Shaping a minibinder against 5-formyltetrahydrofolate cyclo-ligase

A tryptophan, set beside a lysine in a loop, marked the binding site on 5-formyltetrahydrofolate cyclo-ligase from Balneolaceae. A script made swaps in a 63-residue minibinder against this enzyme, each time starting from the best design so far, the current lead. All structures and binding outcomes were computational predictions, and none was measured.

Target sequence: MSSLQEQKQALRNRVLSDRKEMPEQDWRERSLAILRSLESTEFFKKADSVHTYVSMNQRREVGTDQLIETLLESDKRVVVPVTNFSDHSLTHIVLHSFGELITNKWGVREPEKEQDEVQPENLDLIIVPMAAGDRKGNRLGYGQGFYDRFLEQTMGMKVGLVFSDFLFDKIPAEEFDVKLDVIITEEELIFL

Starting binder: MTKAEAEAELRRLLEEAKKIKDKKERDRFIHQVIQDFSDYFTGEEHFEIREEVLGFELLPYPR

Modelled complex:
Amino acid sequence: MSSLQEQKQALRNRVLSDRKEMPEQDWRERSLAILRSLESTEFFKKADSVHTYVSMNQRREVGTDQLIETLLESDKRVVVPVTNFSDHSLTHIVLHSFGELITNKWGVREPEKEQDEVQPENLDLIIVPMAAGDRKGNRLGYGQGFYDRFLEQTMGMKVGLVFSDFLFDKIPAEEFDVKLDVIITEEELIFL
Amino acid sequence: MTKAEAEAELRRLLEEAKKIKDKKERDRFIHQVIQDFSDYFTGEEHFEIREEVLGFELLPYPR
């Protein structure tokens, strides 16, 4: 009998393998469609502080480069994570320009200076990466627990971005996992 | 050491990491390997090698 953790890992393996095969042009077009849908919502328009991951584009996460550029040209505060691998935590730093992002030794773009930290409870909107999700608001992360710990501390709206191929009717989930408020694919906007 | 020699050693160490059964110990070992080879490879190059050797199951993602 497969444990819940084994079921999660099996789904991660399948999704990440499929995602790696996504052609760059398809990935770009579907990412932009997701971002246009996000940016059209009233909750996005009203948010003053927006937390977003900086996508790993070669790994075909939903691309966030255009979102970050849009936010930087707005009056909104843009907050991005810095990864602390030693304790699987995130530090959340105000981003003032795209040029502040430097690719670290783990392949993630992050600001090098960790000034202007924002506490999780002060974020209005959190843009959440995921490997897979379901129509009940569950998300499957990448297995390191960074966002699981982070999201427990947040008070703002949690919006998951995922390609339609990786939105399922049901995924393996823990009873106490933090649920998303909204899921956006290139085909759908789902309020939960 | 040349970049080619560094890559061979990096791959060898990542294969050794696969033999470590405890996830926390394995991830710590991989983290040290990333640190030790950071001067030879960009983060993206190192990630590509990690992904190839470790596969999706064992690869520590920064998420």

At the start, the binder's helix 2 lay against target Trp106 and Lys105, while helix 3 faced target Arg59. The binder's terminal loop ran from target Asn13 and Leu16 to Tyr53 and Tyr142.

The Gln35→Tyr, His46→Tyr, Arg63→Trp mutant looked like a large step backward in predicted binding. In the lead, Gln35 of helix 2 hydrogen-bonded to target Lys105, which His46 of helix 3 only grazed. Terminal Arg63 formed a salt bridge with target Glu61 and a hydrogen bond to the backbone of target Val54. Losing these arginine contacts was a plausible cause, but the mutant could not be placed reliably and no swap was isolated.

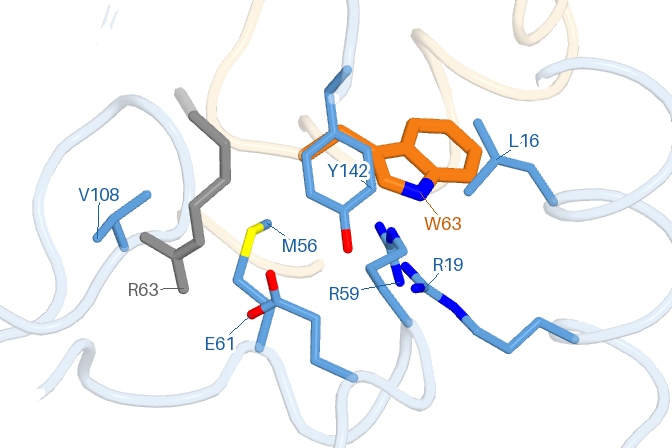
Arg63→Trp laid onto the earlier design's pose, with the old side chain gray, the new one orange, and target residues including Glu61 and Tyr142 blue. In every panel, a dashed line is a polar contact in that particular model; only those that persist from model to model count as bonds in the text.

In the Pro62→Thr variant, predicted recognition of the target was far poorer than in the current lead. This loop proline had nestled against target Met56, Phe85 and Val108. The threonine design yielded no dependable model, but the ring may have supplied both a nonpolar surface and a useful backbone constraint.

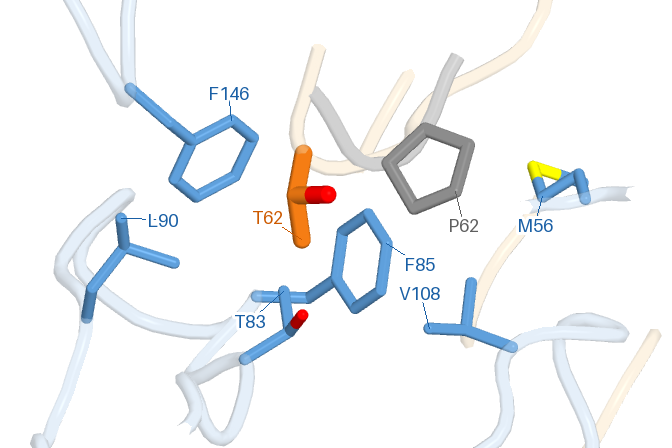
Pro62→Thr with target Met56, Phe85 and Val108.

The variant with Glu44→Gln and Pro62→Phe was modelled as a severely compromised binder. Glu44 of helix 3 had touched target Gln58 and paired with target Arg59, a salt bridge that neutral glutamine cannot make. The new contacts were uncertain, though the result again fitted a preference for proline at binder position 62.

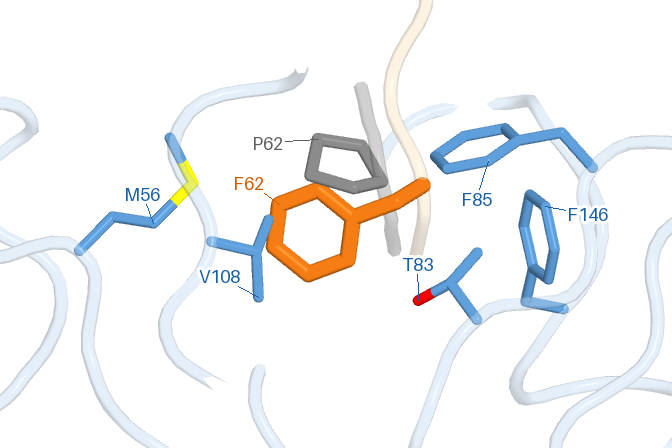
Pro62→Phe with target Met56, Phe85 and Phe146.

The Glu48→Lys, Tyr61→Ile mutant looked like a step backward in the calculations, and its placement was unresolved. Glu48 of helix 3 had brushed target Gln58 and Arg59, while Tyr61 of the loop had rested on target Leu16 and Tyr142. Repulsion from the arginine, loss of the aromatic ring, or both could have been responsible.

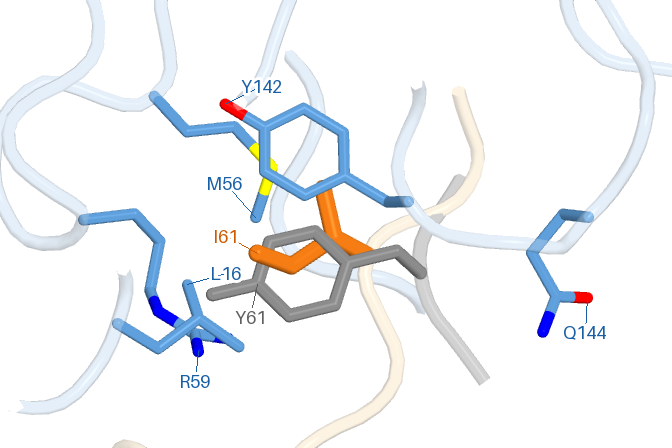
Tyr61→Ile with target Leu16, Met56 and Tyr142.

With His31→Tyr and Glu48→Asp, predicted recognition improved, and this design became the current lead. Tyr31 of helix 2 kept the histidine's contacts with target Phe85 and Trp106, offering them a larger ring. Asp48 formed a salt bridge with target Arg59, which the glutamate had scarcely engaged. Either swap could have supplied the gain.

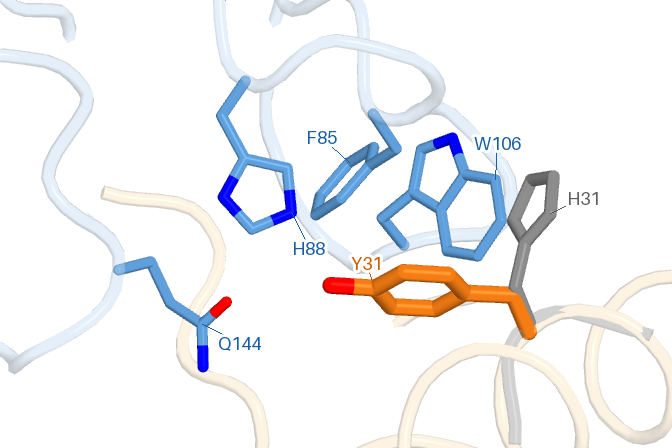
His31→Tyr with target Phe85, His88 and Trp106.

Variant His46→Leu behaved as a compromised binder in the model. Leucine settled against target Lys105, whereas the histidine had no stable partner in this lead. Among other shifts, binder Glu57 lost its contact with target Gln9 and its backbone hydrogen bond to target Asn13, perhaps outweighing the added packing.

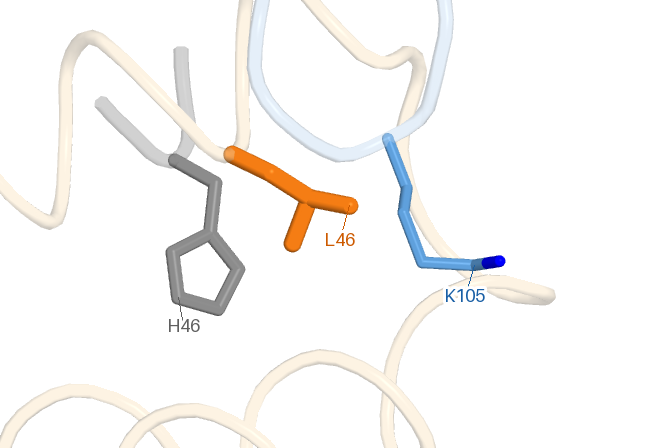
His46→Leu with target Lys105.

The Gln35→Asp mutant looked like an improvement in predicted binding and was carried forward. Glutamine had leaned on target Lys105 and hydrogen-bonded to it; aspartate made a salt bridge instead, suggesting that the lysine preferred a charged partner. Binder Lys23 also gained a hydrogen bond to target Gln144, while binder Tyr61 left target Leu16.

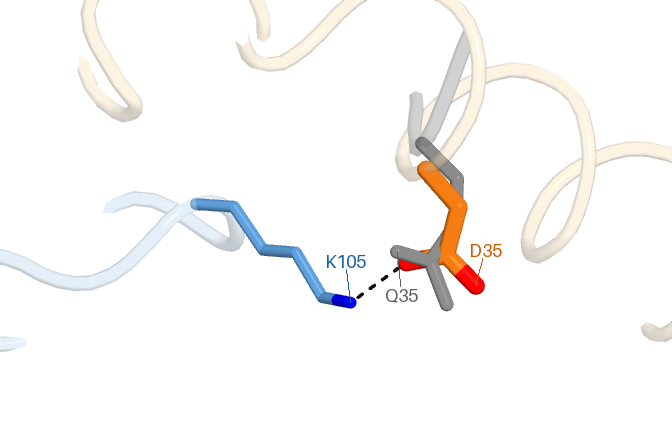
Gln35→Asp with target Lys105.

In the Phe56→Leu variant, computed recognition was poorer than in the current lead. The loop phenylalanine had spread across Asn13, Leu16 and Ser17 of a target helix. Leucine no longer reached Asn13, so a broad ring seemed the better cover for this surface. The bond from binder Lys23 to target Gln144 also disappeared.

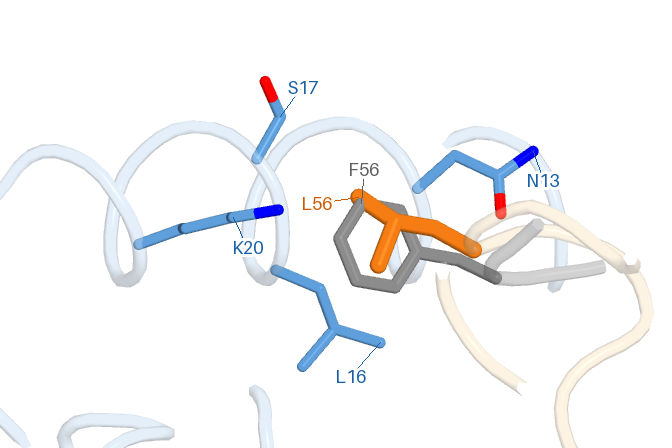
Phe56→Leu with target Asn13, Leu16 and Ser17.

The variant with loop swaps Glu57→Asp and Tyr61→Trp was predicted to bind about as well as the current lead, which was retained. Asp57 traded contact with target Gln9 for hydrogen bonding to Asn13. Trp61 kept target Met56 and Tyr142 and added Leu16 and Arg59, but gave up the tyrosine's hydrogen bond to target Arg19. Gains and losses may have cancelled.

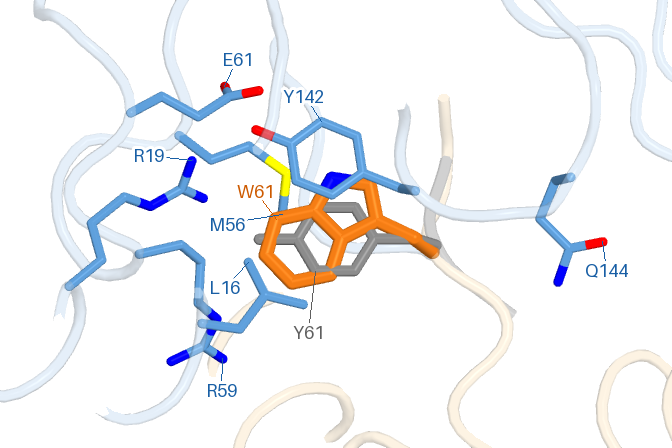
Tyr61→Trp with target Leu16, Arg19, Met56 and Tyr142.

The Ala8→Lys, Ile34→Val, His46→Leu mutant looked like an improvement in the calculations and took over as lead. Position 8, in helix 1, made no lasting target contact before or after, and Val34 of helix 2 retained isoleucine's contacts with target Lys105 and Trp106. Leu46 pressed on that lysine, whose backbone lost a hydrogen bond from binder Arg50, and binder Tyr61 regained target Leu16. Leu46 alone had hurt an earlier lead, and the contacts did not clearly explain the difference.

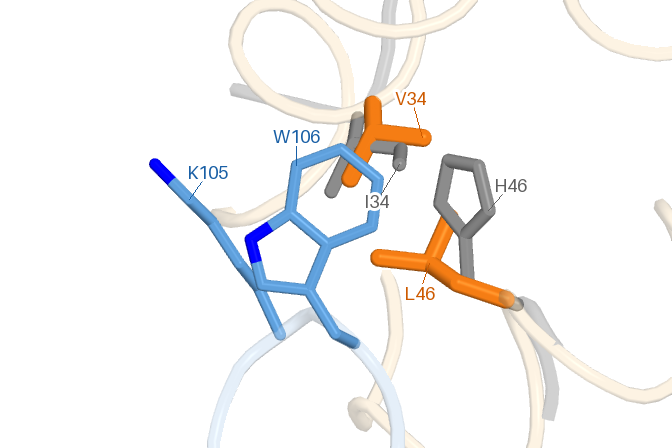
Ile34→Val and His46→Leu with target Lys105 and Trp106.

In the Pro60→Ile variant, predicted recognition was greatly improved, and the swap was kept. This loop proline had only skimmed target Phe85 and Gln144. Isoleucine packed against both and reached Trp106, its branched hydrocarbon probably suiting the aromatic patch. Binder Tyr61 also gained packing and a hydrogen bond with target Glu61, although binder Phe47 lost target Met56.

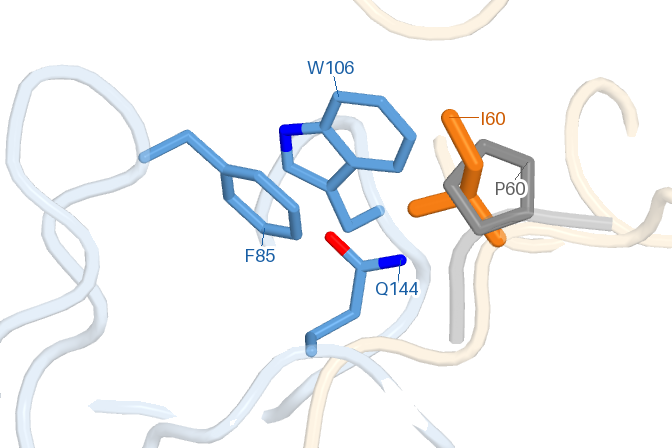
Pro60→Ile with target Phe85, Trp106 and Gln144.

Variant Arg63→Phe was modelled as a much weaker binder. Phenylalanine preserved the packing against target Tyr53, Met56, Pro129 and Tyr142 and even added Val108. However, the salt bridge to target Glu61 and the bond to the backbone of target Val54 vanished, and binder Tyr61 also lost Glu61. Packing apparently could not replace the arginine's polar interactions.

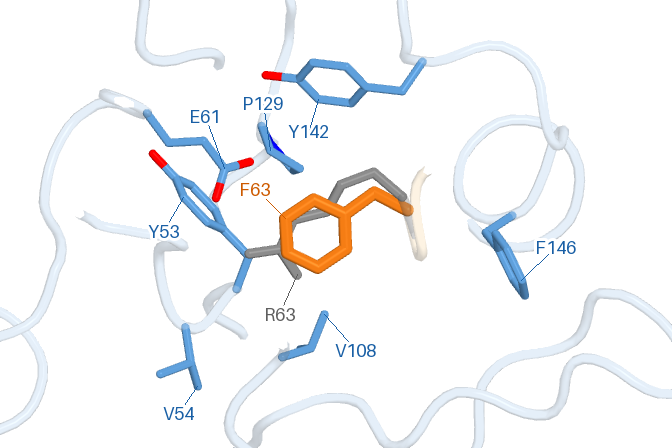
Arg63→Phe with target Tyr53, Val54, Glu61 and Tyr142.

The Tyr31→Met, Tyr61→Lys mutant looked like a major setback for predicted binding. Met31 still touched target Phe85 and Trp106 but lacked the hydrogen bonds that Tyr31 by then made to target His88 and Gln144. Lys61 held only target Tyr142, bonding to its backbone, and surrendered Leu16, Arg19, Met56 and Glu61. The cost could not be divided between the swaps.

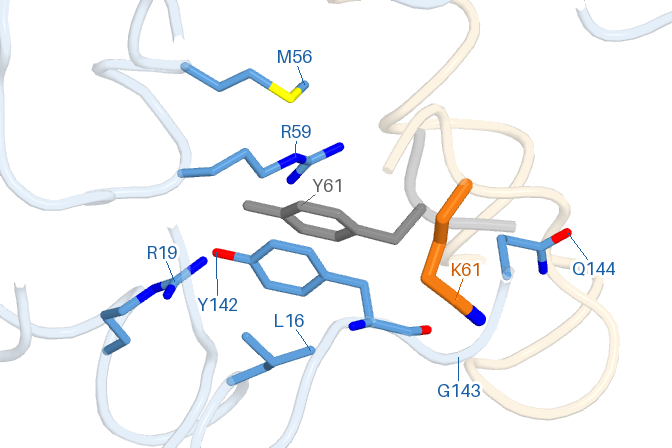
Tyr61→Lys with target Leu16, Arg19, Met56 and Tyr142.

With Ile60→Asp, computed recognition was far poorer than in the current lead. Aspartate stayed against target Phe85 and Gln144 and hydrogen-bonded to His88, but binder Tyr31 lost its own bond to that histidine. Binder positions 60 and 62 both lost target Trp106. A charge was probably costly to bury on this aromatic patch.

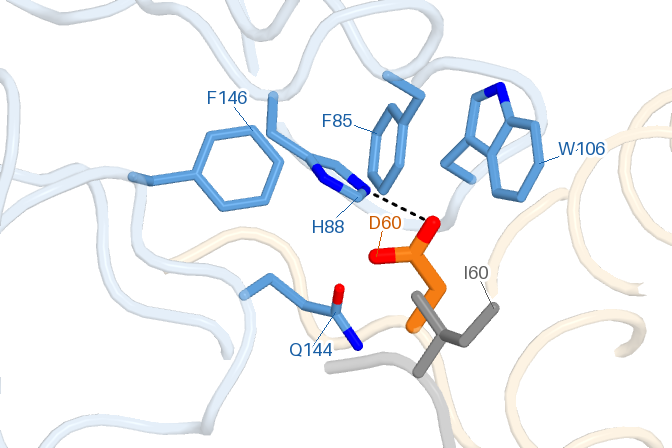
Ile60→Asp with target Phe85, His88 and Trp106.

Variant Arg50→Trp behaved as a badly compromised binder in the model. Either side chain at this helix 3 position lay against target Trp106, so local contacts offered no explanation. The bulky indole may have disturbed the wider fit, since binder Tyr31 lost its hydrogen bond to target His88, and binder Tyr61 lost those to target Arg19 and Glu61.

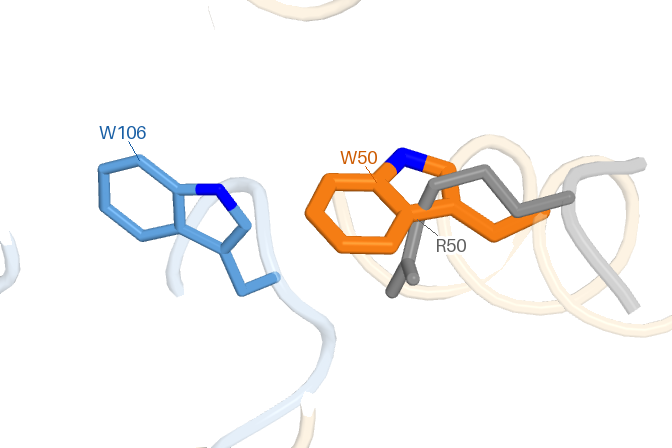
Arg50→Trp with target Trp106.

The Phe47→Asp, Phe56→Lys mutant looked like a large step backward in expected affinity. In helix 3, Asp47 replaced packing against target Arg59 with a salt bridge and touched target Gly107, but binder Asp48 lost its own bridge to that arginine. Lys56 hydrogen-bonded to target Ser17 while abandoning Asn13 and Leu16. The new polar contacts seemed poor compensation for the lost rings.

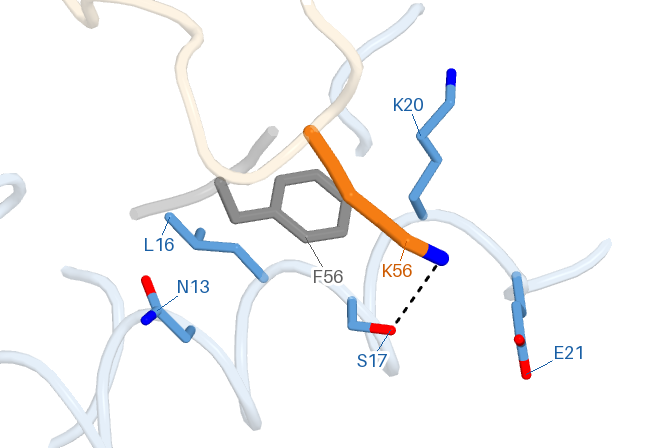
Phe56→Lys with target Asn13, Leu16 and Ser17.

The best design overall was the one that introduced Pro60→Ile, having inherited Ala8→Lys, His31→Tyr, Ile34→Val, Gln35→Asp, His46→Leu and Glu48→Asp. Its interface was modelled with confidence, and its predicted binding was far better than that of the start.

Final binder: MTKAEAEKELRRLLEEAKKIKDKKERDRFIYQVVDDFSDYFTGEELFDIREEVLGFELLIYPR

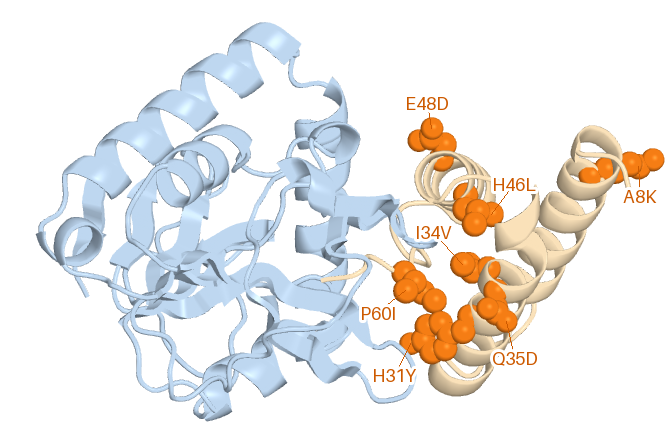
The whole final complex, with the target pale blue, the binder pale orange, and side chains that differ from the start as orange spheres.

For this target, the predictions favored a binder whose terminal loop carried much of the interface. That meant a broad aromatic ring at position 56, a branched hydrophobic residue at 60, proline at 62, and arginine at 63 to meet target Glu61 and the Val54 backbone. Position 61 suited tyrosine, with tryptophan tolerated alongside Asp57. On the binder's helices, they favored aspartate at 35 opposite target Lys105 and, as a pair, tyrosine at 31 against target Phe85 and Trp106 with aspartate at 48 opposite target Arg59.

The predictions argued against a negative charge at binder position 60, tryptophan at 50, and replacing Pro62 or Arg63. Designs that gave up aromatic rings at the interface for aliphatic or charged side chains at 31, 47, 56 or 61 also fared worse, although only at 56 was that loss tried alone.